Side-chain replacements in a minibinder against a GIY-YIG catalytic domain protein

The target was a bacterial GIY-YIG catalytic domain protein.

Target sequence: MDPGPRRGDGGMMEKKFWVYMLASKEYGTLYIGVTSDLKKRIWEHKSKVAEGFTEKYDVQNLVWFEEHQNAESAITREKQMKEWKREWKLNRIKDMNPEWRDLYEDICK

Starting binder sequence: QPLSNYSAAQLRIMLRIATRERRIVKKRGENKALAAFLYPMIIEIRIVLLEYENAGVDGAYAYDFDEDEDEDEEEQ

Co-folded model of the target and the binder:
Amino acid sequence: MDPGPRRGDGGMMEKKFWVYMLASKEYGTLYIGVTSDLKKRIWEHKSKVAEGFTEKYDVQNLVWFEEHQNAESAITREKQMKEWKREWKLNRIKDMNPEWRDLYEDICK
Amino acid sequence: QPLSNYSAAQLRIMLRIATRERRIVKKRGENKALAAFLYPMIIEIRIVLLEYENAGVDGAYAYDFDEDEDEDEEEQ
């Protein structure tokens, strides 16, 4: 059943959720968010469609992300990360993205 | 009344209200029990909205309305 007809439309074999961090610049203001559609969500931040902190402080560069297989896991992880010291967040970014590149181009490929 | 009985639009309104209430209560430093009660409800709403977003429900984006901890985390 599962290999069949729905796969031709966009490949929803598994549900995916994402925890991510945005930065205003290298070592700048950080934002932690969660979404089921990382590409669309980052686009919304860059286009200022999403009201709030990121729109107000121009925080729009995708500097880190992490895949999760269910919504609860992603939300739980986001909560945990929001309680981290800034140094711990910076270390995670440096591990994945030491040059602080805007990873949006990478996920759009 | 399970949260799955509400539309995405209703949940977003509920999320905005609960988040604002919790932020006000935390700022005032009174009724800490209410703030602690609202937090799990906010989390559950965000979980359902995230699941709605994944299911392709229009207007179901689980972005944060909560500004109390994850903003302005600069080195200063």

All structures and binding outcomes described here were computed, and none was measured.

Round 1. I47R/D64H altered the binder's Ile47, in helix 2 against target Glu72 and Ile75, and its loop residue Asp64, salt-bridged to target Lys82. The pair was predicted to render the binder far less potent than the parent sequence (the best design so far) and was discarded. No reliable binding arrangement emerged. Arginine may have suited the nonpolar Ile75 poorly, although the lost salt bridge could also have mattered.

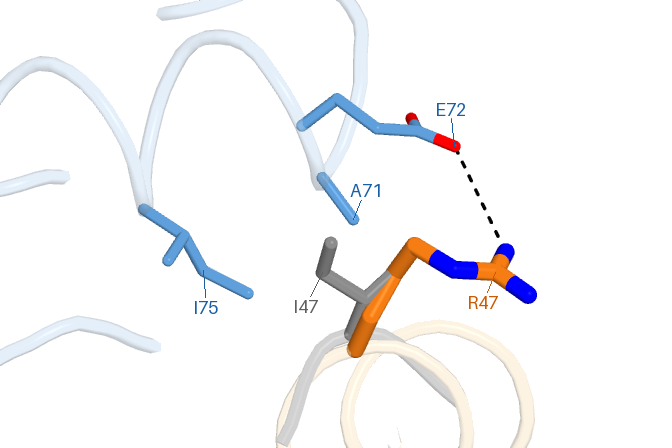
I47R near target Ala71, Glu72 and Ile75, with the old side chain gray, the new one orange and target residues blue. Throughout, dashed lines are the polar contacts of just the one model drawn; the discussion ignores those that don't recur across predictions.

Round 2. E53K/E67R reversed the charges of helical Glu53, hydrogen-bonded to target Thr35, and loop residue Glu67, which grazed target Gly52 and Phe53. The mutant was expected to bind far less avidly than the parent sequence and was dropped. Its position was uncertain. Lysine cannot accept a hydrogen bond as glutamate does, which offered one explanation.

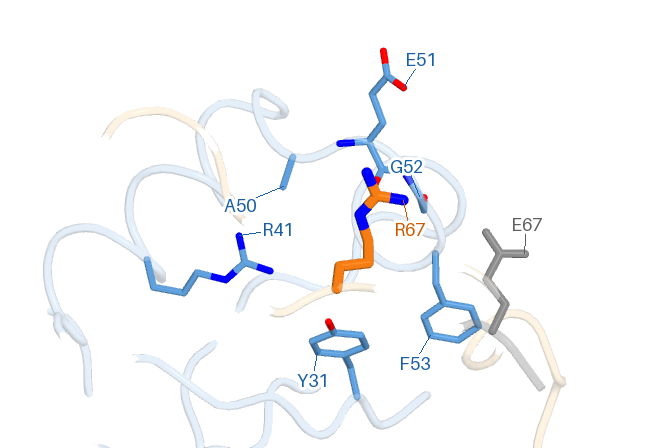
E67R, laid onto the parent's pose, near target Tyr31, Gly52 and Phe53.

Round 3. I47F/D70Q/E75Q replaced the isoleucine resting on target Glu72 and Ile75, a loop aspartate paired with target Lys82, and a loop glutamate skimming target Tyr27 and Arg86. Introducing these replacements lowered predicted binding, and they were not kept. The complex could not be modelled confidently. Like round 1, this suggested that position 47 disfavored larger side chains, without proving it.

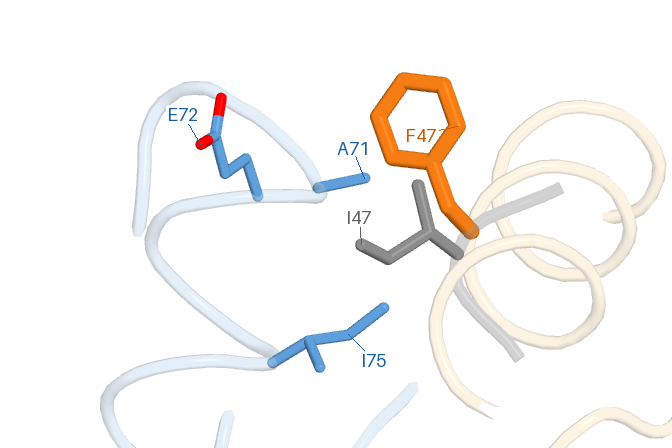
I47F beside target Ala71, Glu72 and Ile75.

Round 4. I43V/R46F/E67S changed Ile43, which lay against target Ile75 and Lys79, its helical neighbor Arg46, which touched Ile75 and paired with target Glu78, and the peripheral Glu67. In predicted binding, this was a step backward, so the parent sequence stood. Val43 scarcely reached Ile75, Phe46 met it without a salt bridge, and Ser67 brushed target Tyr31. The helix's loosened hold probably outweighed gains elsewhere.

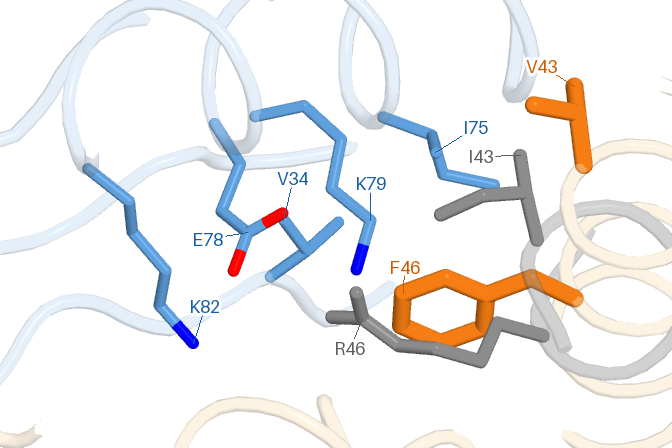
R46F and I43V facing target Ile75, Glu78, Lys79 and Lys82.

Round 5. E51D/E53H/D70Q shortened helical Glu51, which rested on target Ala71, and replaced the acids bonded to target Thr35 and Lys82. Following these replacements, the modelled complex was far less stable, and they were rejected. No dependable structure resulted. Glu53 had again been lost in a sharply weaker variant, though either companion could have contributed.

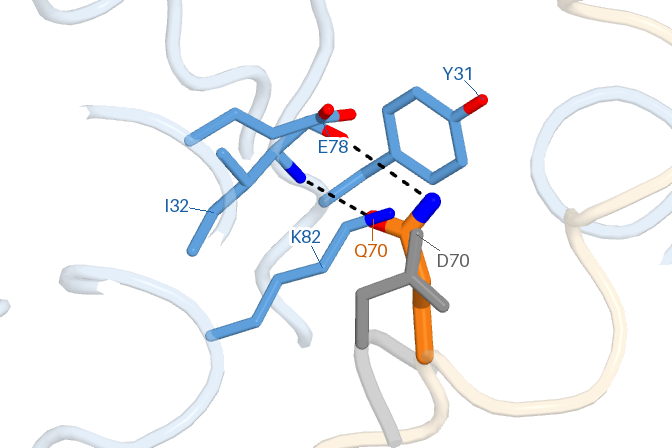
D70Q near target Tyr31, Ile32, Glu78 and Lys82.

Round 6. D64E/E73D lengthened Asp64, which lay near target Glu78 and paired with Lys82, and shortened Glu73, a loop residue without a steady partner. The binder was predicted to remain about equally potent, and the parent sequence was retained. In a shifted pose, Glu64 paired with target Lys79 while Asp73 stayed free. Exchanging one lysine for another apparently cost little.

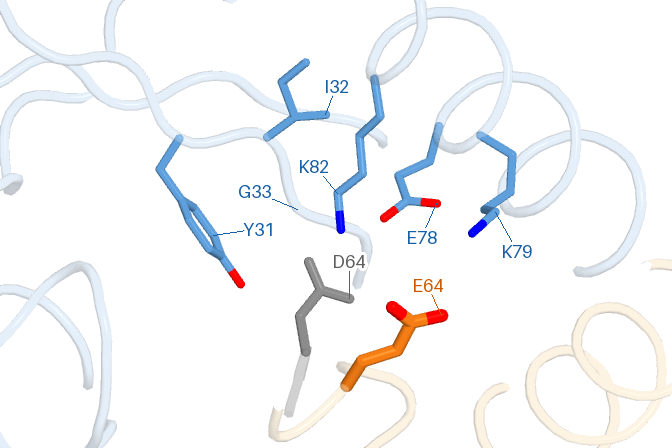
D64E near target Glu78, Lys79 and Lys82.

Round 7. L50F/A62D replaced helical Leu50, nestled among target Phe17, Val34, Thr35, Ser36, Ala71 and Ile75, and loop residue Ala62, at the edge of Val34. The mutant was expected to bind much less avidly and was set aside. It could not be placed reliably. A rigid ring may have crowded the leucine's site, or the new charge may have been unwelcome beside Val34.

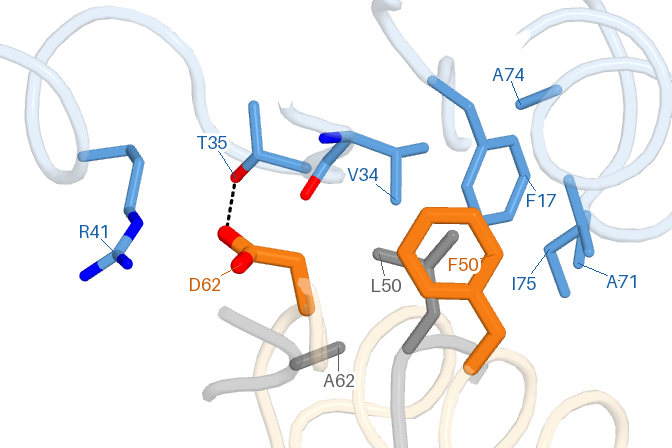
L50F and A62D around target Phe17, Val34, Ala71 and Ile75.

Round 8. R46L/D70N/E71F removed the arginine paired with target Glu78, the aspartate paired with Lys82, and a loop glutamate lying on target Phe53. Introducing them raised predicted binding, and this variant became the parent sequence. The pose shifted, with Leu46 still on target Ile75. Asn70 hydrogen-bonded to Lys82 and, backbone to backbone, to target Ile32, while Phe71 settled against target Tyr31, Tyr57 and Val59. Anchoring the acidic tail through backbone pairing and aromatic packing plausibly explained the gain, although no replacement was tested alone.

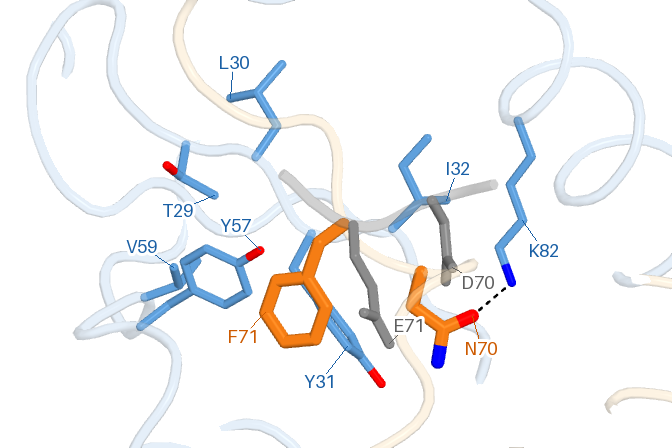
D70N and E71F among target Tyr31, Ile32, Tyr57, Val59 and Lys82.

Round 9. L46R/Y61F/F71E reverted the residues on target Ile75 and the Tyr31 patch, and removed the hydroxyl of loop residue Tyr61, which grazed target Arg41 and Glu44. In predicted binding, this was a setback, and it was not adopted. The binder shifted, Arg46 regained target Glu78, and Phe61 met target Lys40, but Glu71 found no lasting partner. Loss of the aromatic anchor seemed the likeliest cause.

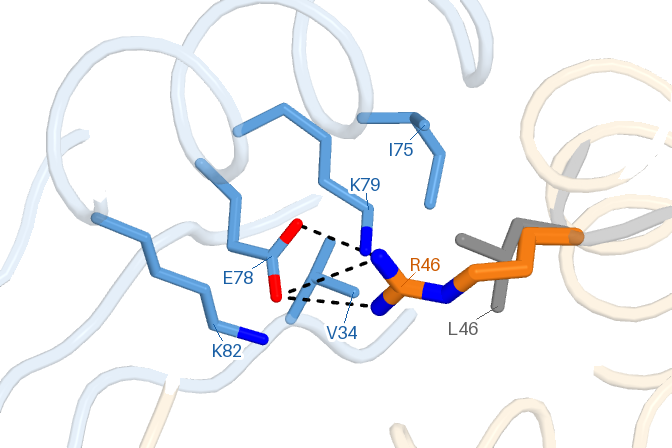
L46R near target Ile75, Glu78, Lys79 and Lys82.

Round 10. Q1N/Y61W changed the free amino-terminal residue and enlarged the ring bordering target Arg41 and Glu44. Afterward the modelled complex was about equally stable, so the parent sequence stayed. Asn1 remained unengaged. Trp61 reached target Val34 and Ile75, but the binder's Leu50 and Tyr63 both lost Val34, suggesting that packing had merely been redistributed.

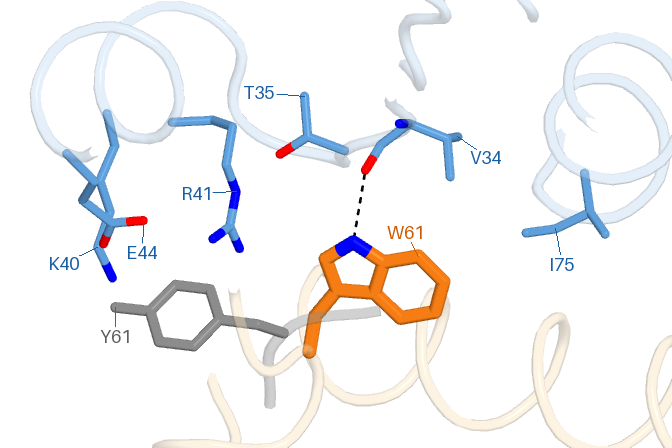
Y61W near target Val34, Arg41, Glu44 and Ile75.

Round 11. I42A/Y61N/E74Q replaced helical Ile42, which had no steady target contact, the lightly engaged Tyr61, and tail residue Glu74, salt-bridged to target Lys25. The set was predicted to render the binder less potent and was discarded. Asn61 only skimmed target Glu44, and Gln74 kept target Gly28 but lost the salt bridge. That loss may have mattered, as might any effect of Ala42 on the binder's own fold.

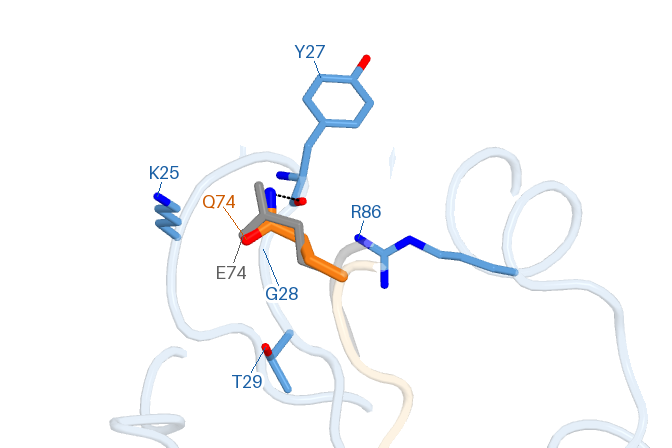
E74Q beside target Lys25, Tyr27 and Gly28.

Round 12. L46F/E53R altered the leucine on target Ile75 and the glutamate now hydrogen-bonded to target Thr35 and Ser36. The mutant was expected to bind far less avidly and was dropped. No trustworthy pose was obtained. Arginine probably could not reproduce the glutamate's bonds, though Phe46 had also appeared in a weaker variant in round 4.

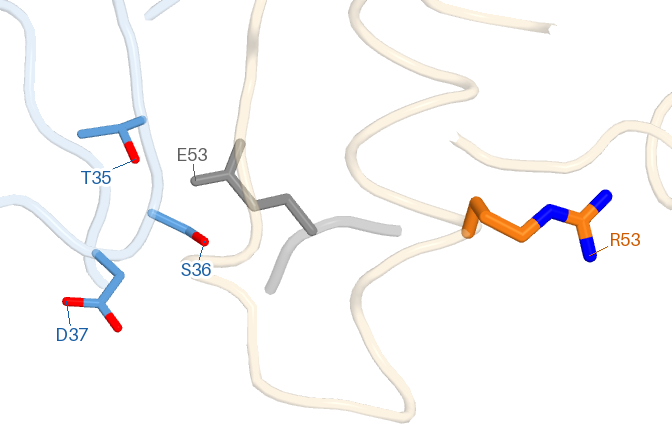
E53R, laid onto the parent's pose, near target Thr35, Ser36 and Asp37.

Round 13. L46Y/E51D/E53Q changed the helical residues meeting target Ile75, Ala71, and the Thr35–Ser36 pair, respectively. Introducing them sharply lowered predicted binding, and none was kept. The placement was again doubtful. Glutamine resembles glutamate in shape, so charge may have mattered at position 53, but the other replacements confounded this inference.

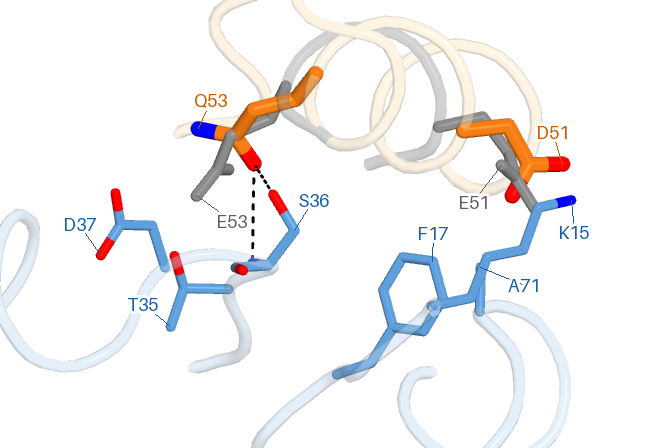
E53Q and E51D near target Thr35, Ser36 and Ala71.

Round 14. L50K/N54E/E73D replaced the enclosed Leu50, helical Asn54, which touched target Phe17 and Ser36, and Glu73, now hydrogen-bonded to target Tyr57. In predicted binding, this was a large step backward, and the parent sequence remained. No convincing complex formed. Burying lysine in a largely nonpolar site was probably costly, and together with round 7 this suggested that leucine suited it in both shape and chemistry.

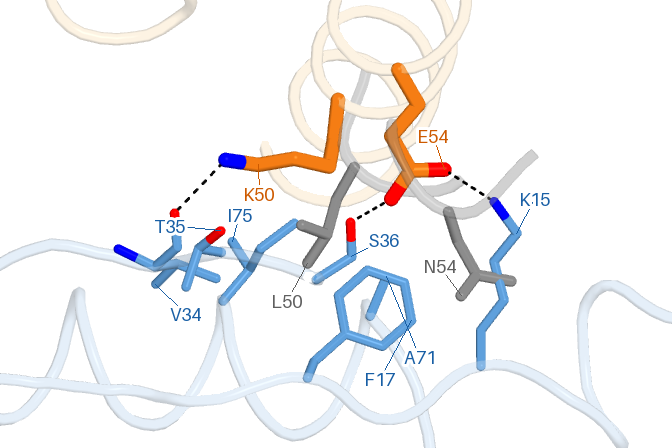
L50K and N54E near target Phe17, Val34, Ser36 and Ile75.

Round 15. N54A/Y63D/D64A trimmed Asn54, beside target Phe17 and Ser36, and replaced two loop residues: Tyr63, which lay on target Val34 and hydrogen-bonded to Glu78 and Lys79, and Asp64, which now only brushed target Tyr31. Following these replacements, the modelled complex was more stable, and the variant became the parent sequence. Ala54 kept Phe17 and the backbone bond to Ser36, while Asp63 and Ala64 made little or no contact. The binder's Tyr61 moved onto Val34 and Ile75, and its Asp58 paired with target Lys40. Alanine's preference for helices may have helped, but the contacts did not clearly explain the gain.

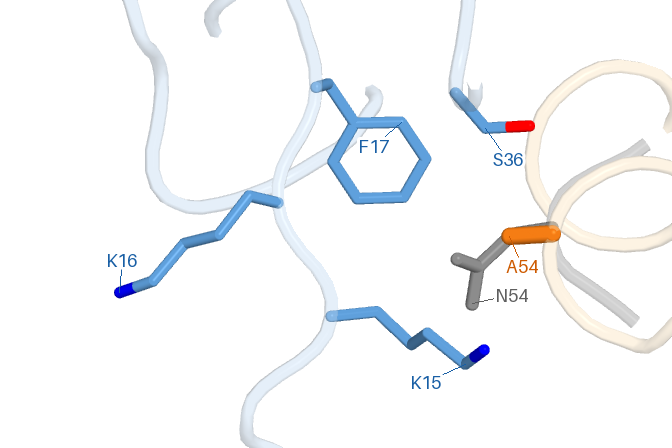
N54A beside target Lys15, Phe17 and Ser36.

Round 16. I43T/L46R introduced polar side chains in place of Ile43, on target Ile75 and Lys79, and Leu46, on Ile75. The pair was predicted to render the binder more potent and was carried forward. Thr43 hydrogen-bonded to Lys79, which the similarly sized valine of round 4 could not do. Arg46 kept Ile75 and restored the salt bridge to target Glu78, despite nearby Lys82. Both polar contacts plausibly helped, suggesting that arginine had not caused the setback in round 9.

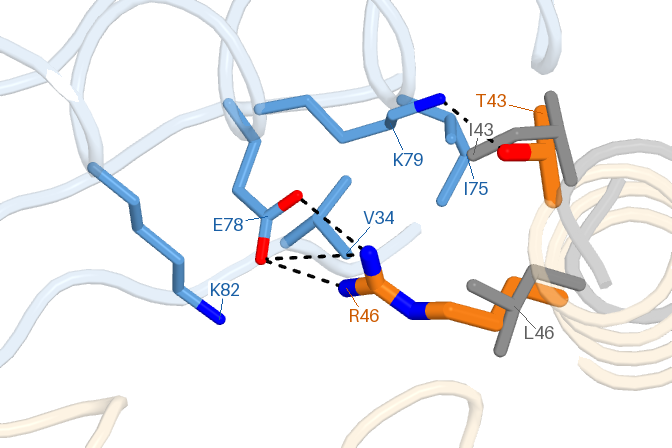
L46R and I43T facing target Ile75, Glu78, Lys79 and Lys82.

The best design came from round 16. It carried I43T/N54A/Y63D/D64A/D70N/E71F relative to the start and was predicted to bind far better, with a confidently modelled interface.

Final binder sequence: QPLSNYSAAQLRIMLRIATRERRIVKKRGENKALAAFLYPMITEIRIVLLEYEAAGVDGAYADAFDEDENFDEEEQ

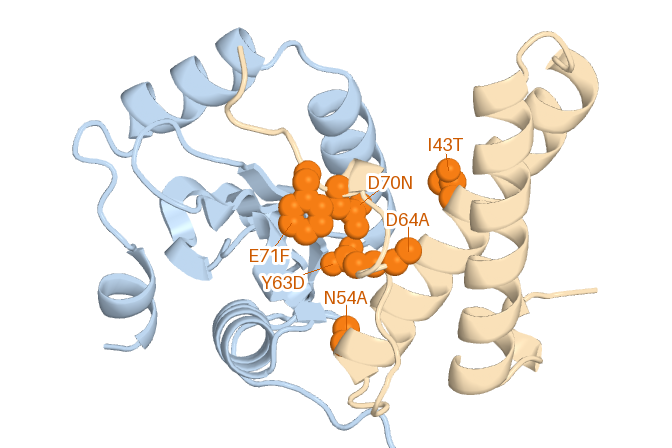
The final complex, with the target pale blue, the binder pale orange and side chains differing from the start as orange spheres.

Although replacements were always tested in combination, the predictions favored a consistent chemistry. On helix 2, aliphatic Ile47 and Leu50 covered the target surface around Ile75, with the leucine extending to Phe17 and Val34. Binder Glu53 bonded to target Thr35 and Ser36 and, in the final model, Arg41. Binder Thr43 and Arg46 supplied a hydroxyl for target Lys79 and a positive charge for Glu78, while alanine sufficed at position 54.

Along the binder's loop and tail, the predictions favored Asn70 backbone-paired with target Ile32 and an aromatic Phe71 against target Tyr31, Tyr57 and Val59. Acidic binder residues 63, 72 and 74 met target Arg41, the Arg86–Lys89 pair and Lys25, respectively. The features to avoid, because they appeared only in variants predicted to bind less well, were aromatic or basic residues at binder positions 47 and 50, rings at 46, glutamine at 70, and any of the tested departures from glutamate at 53.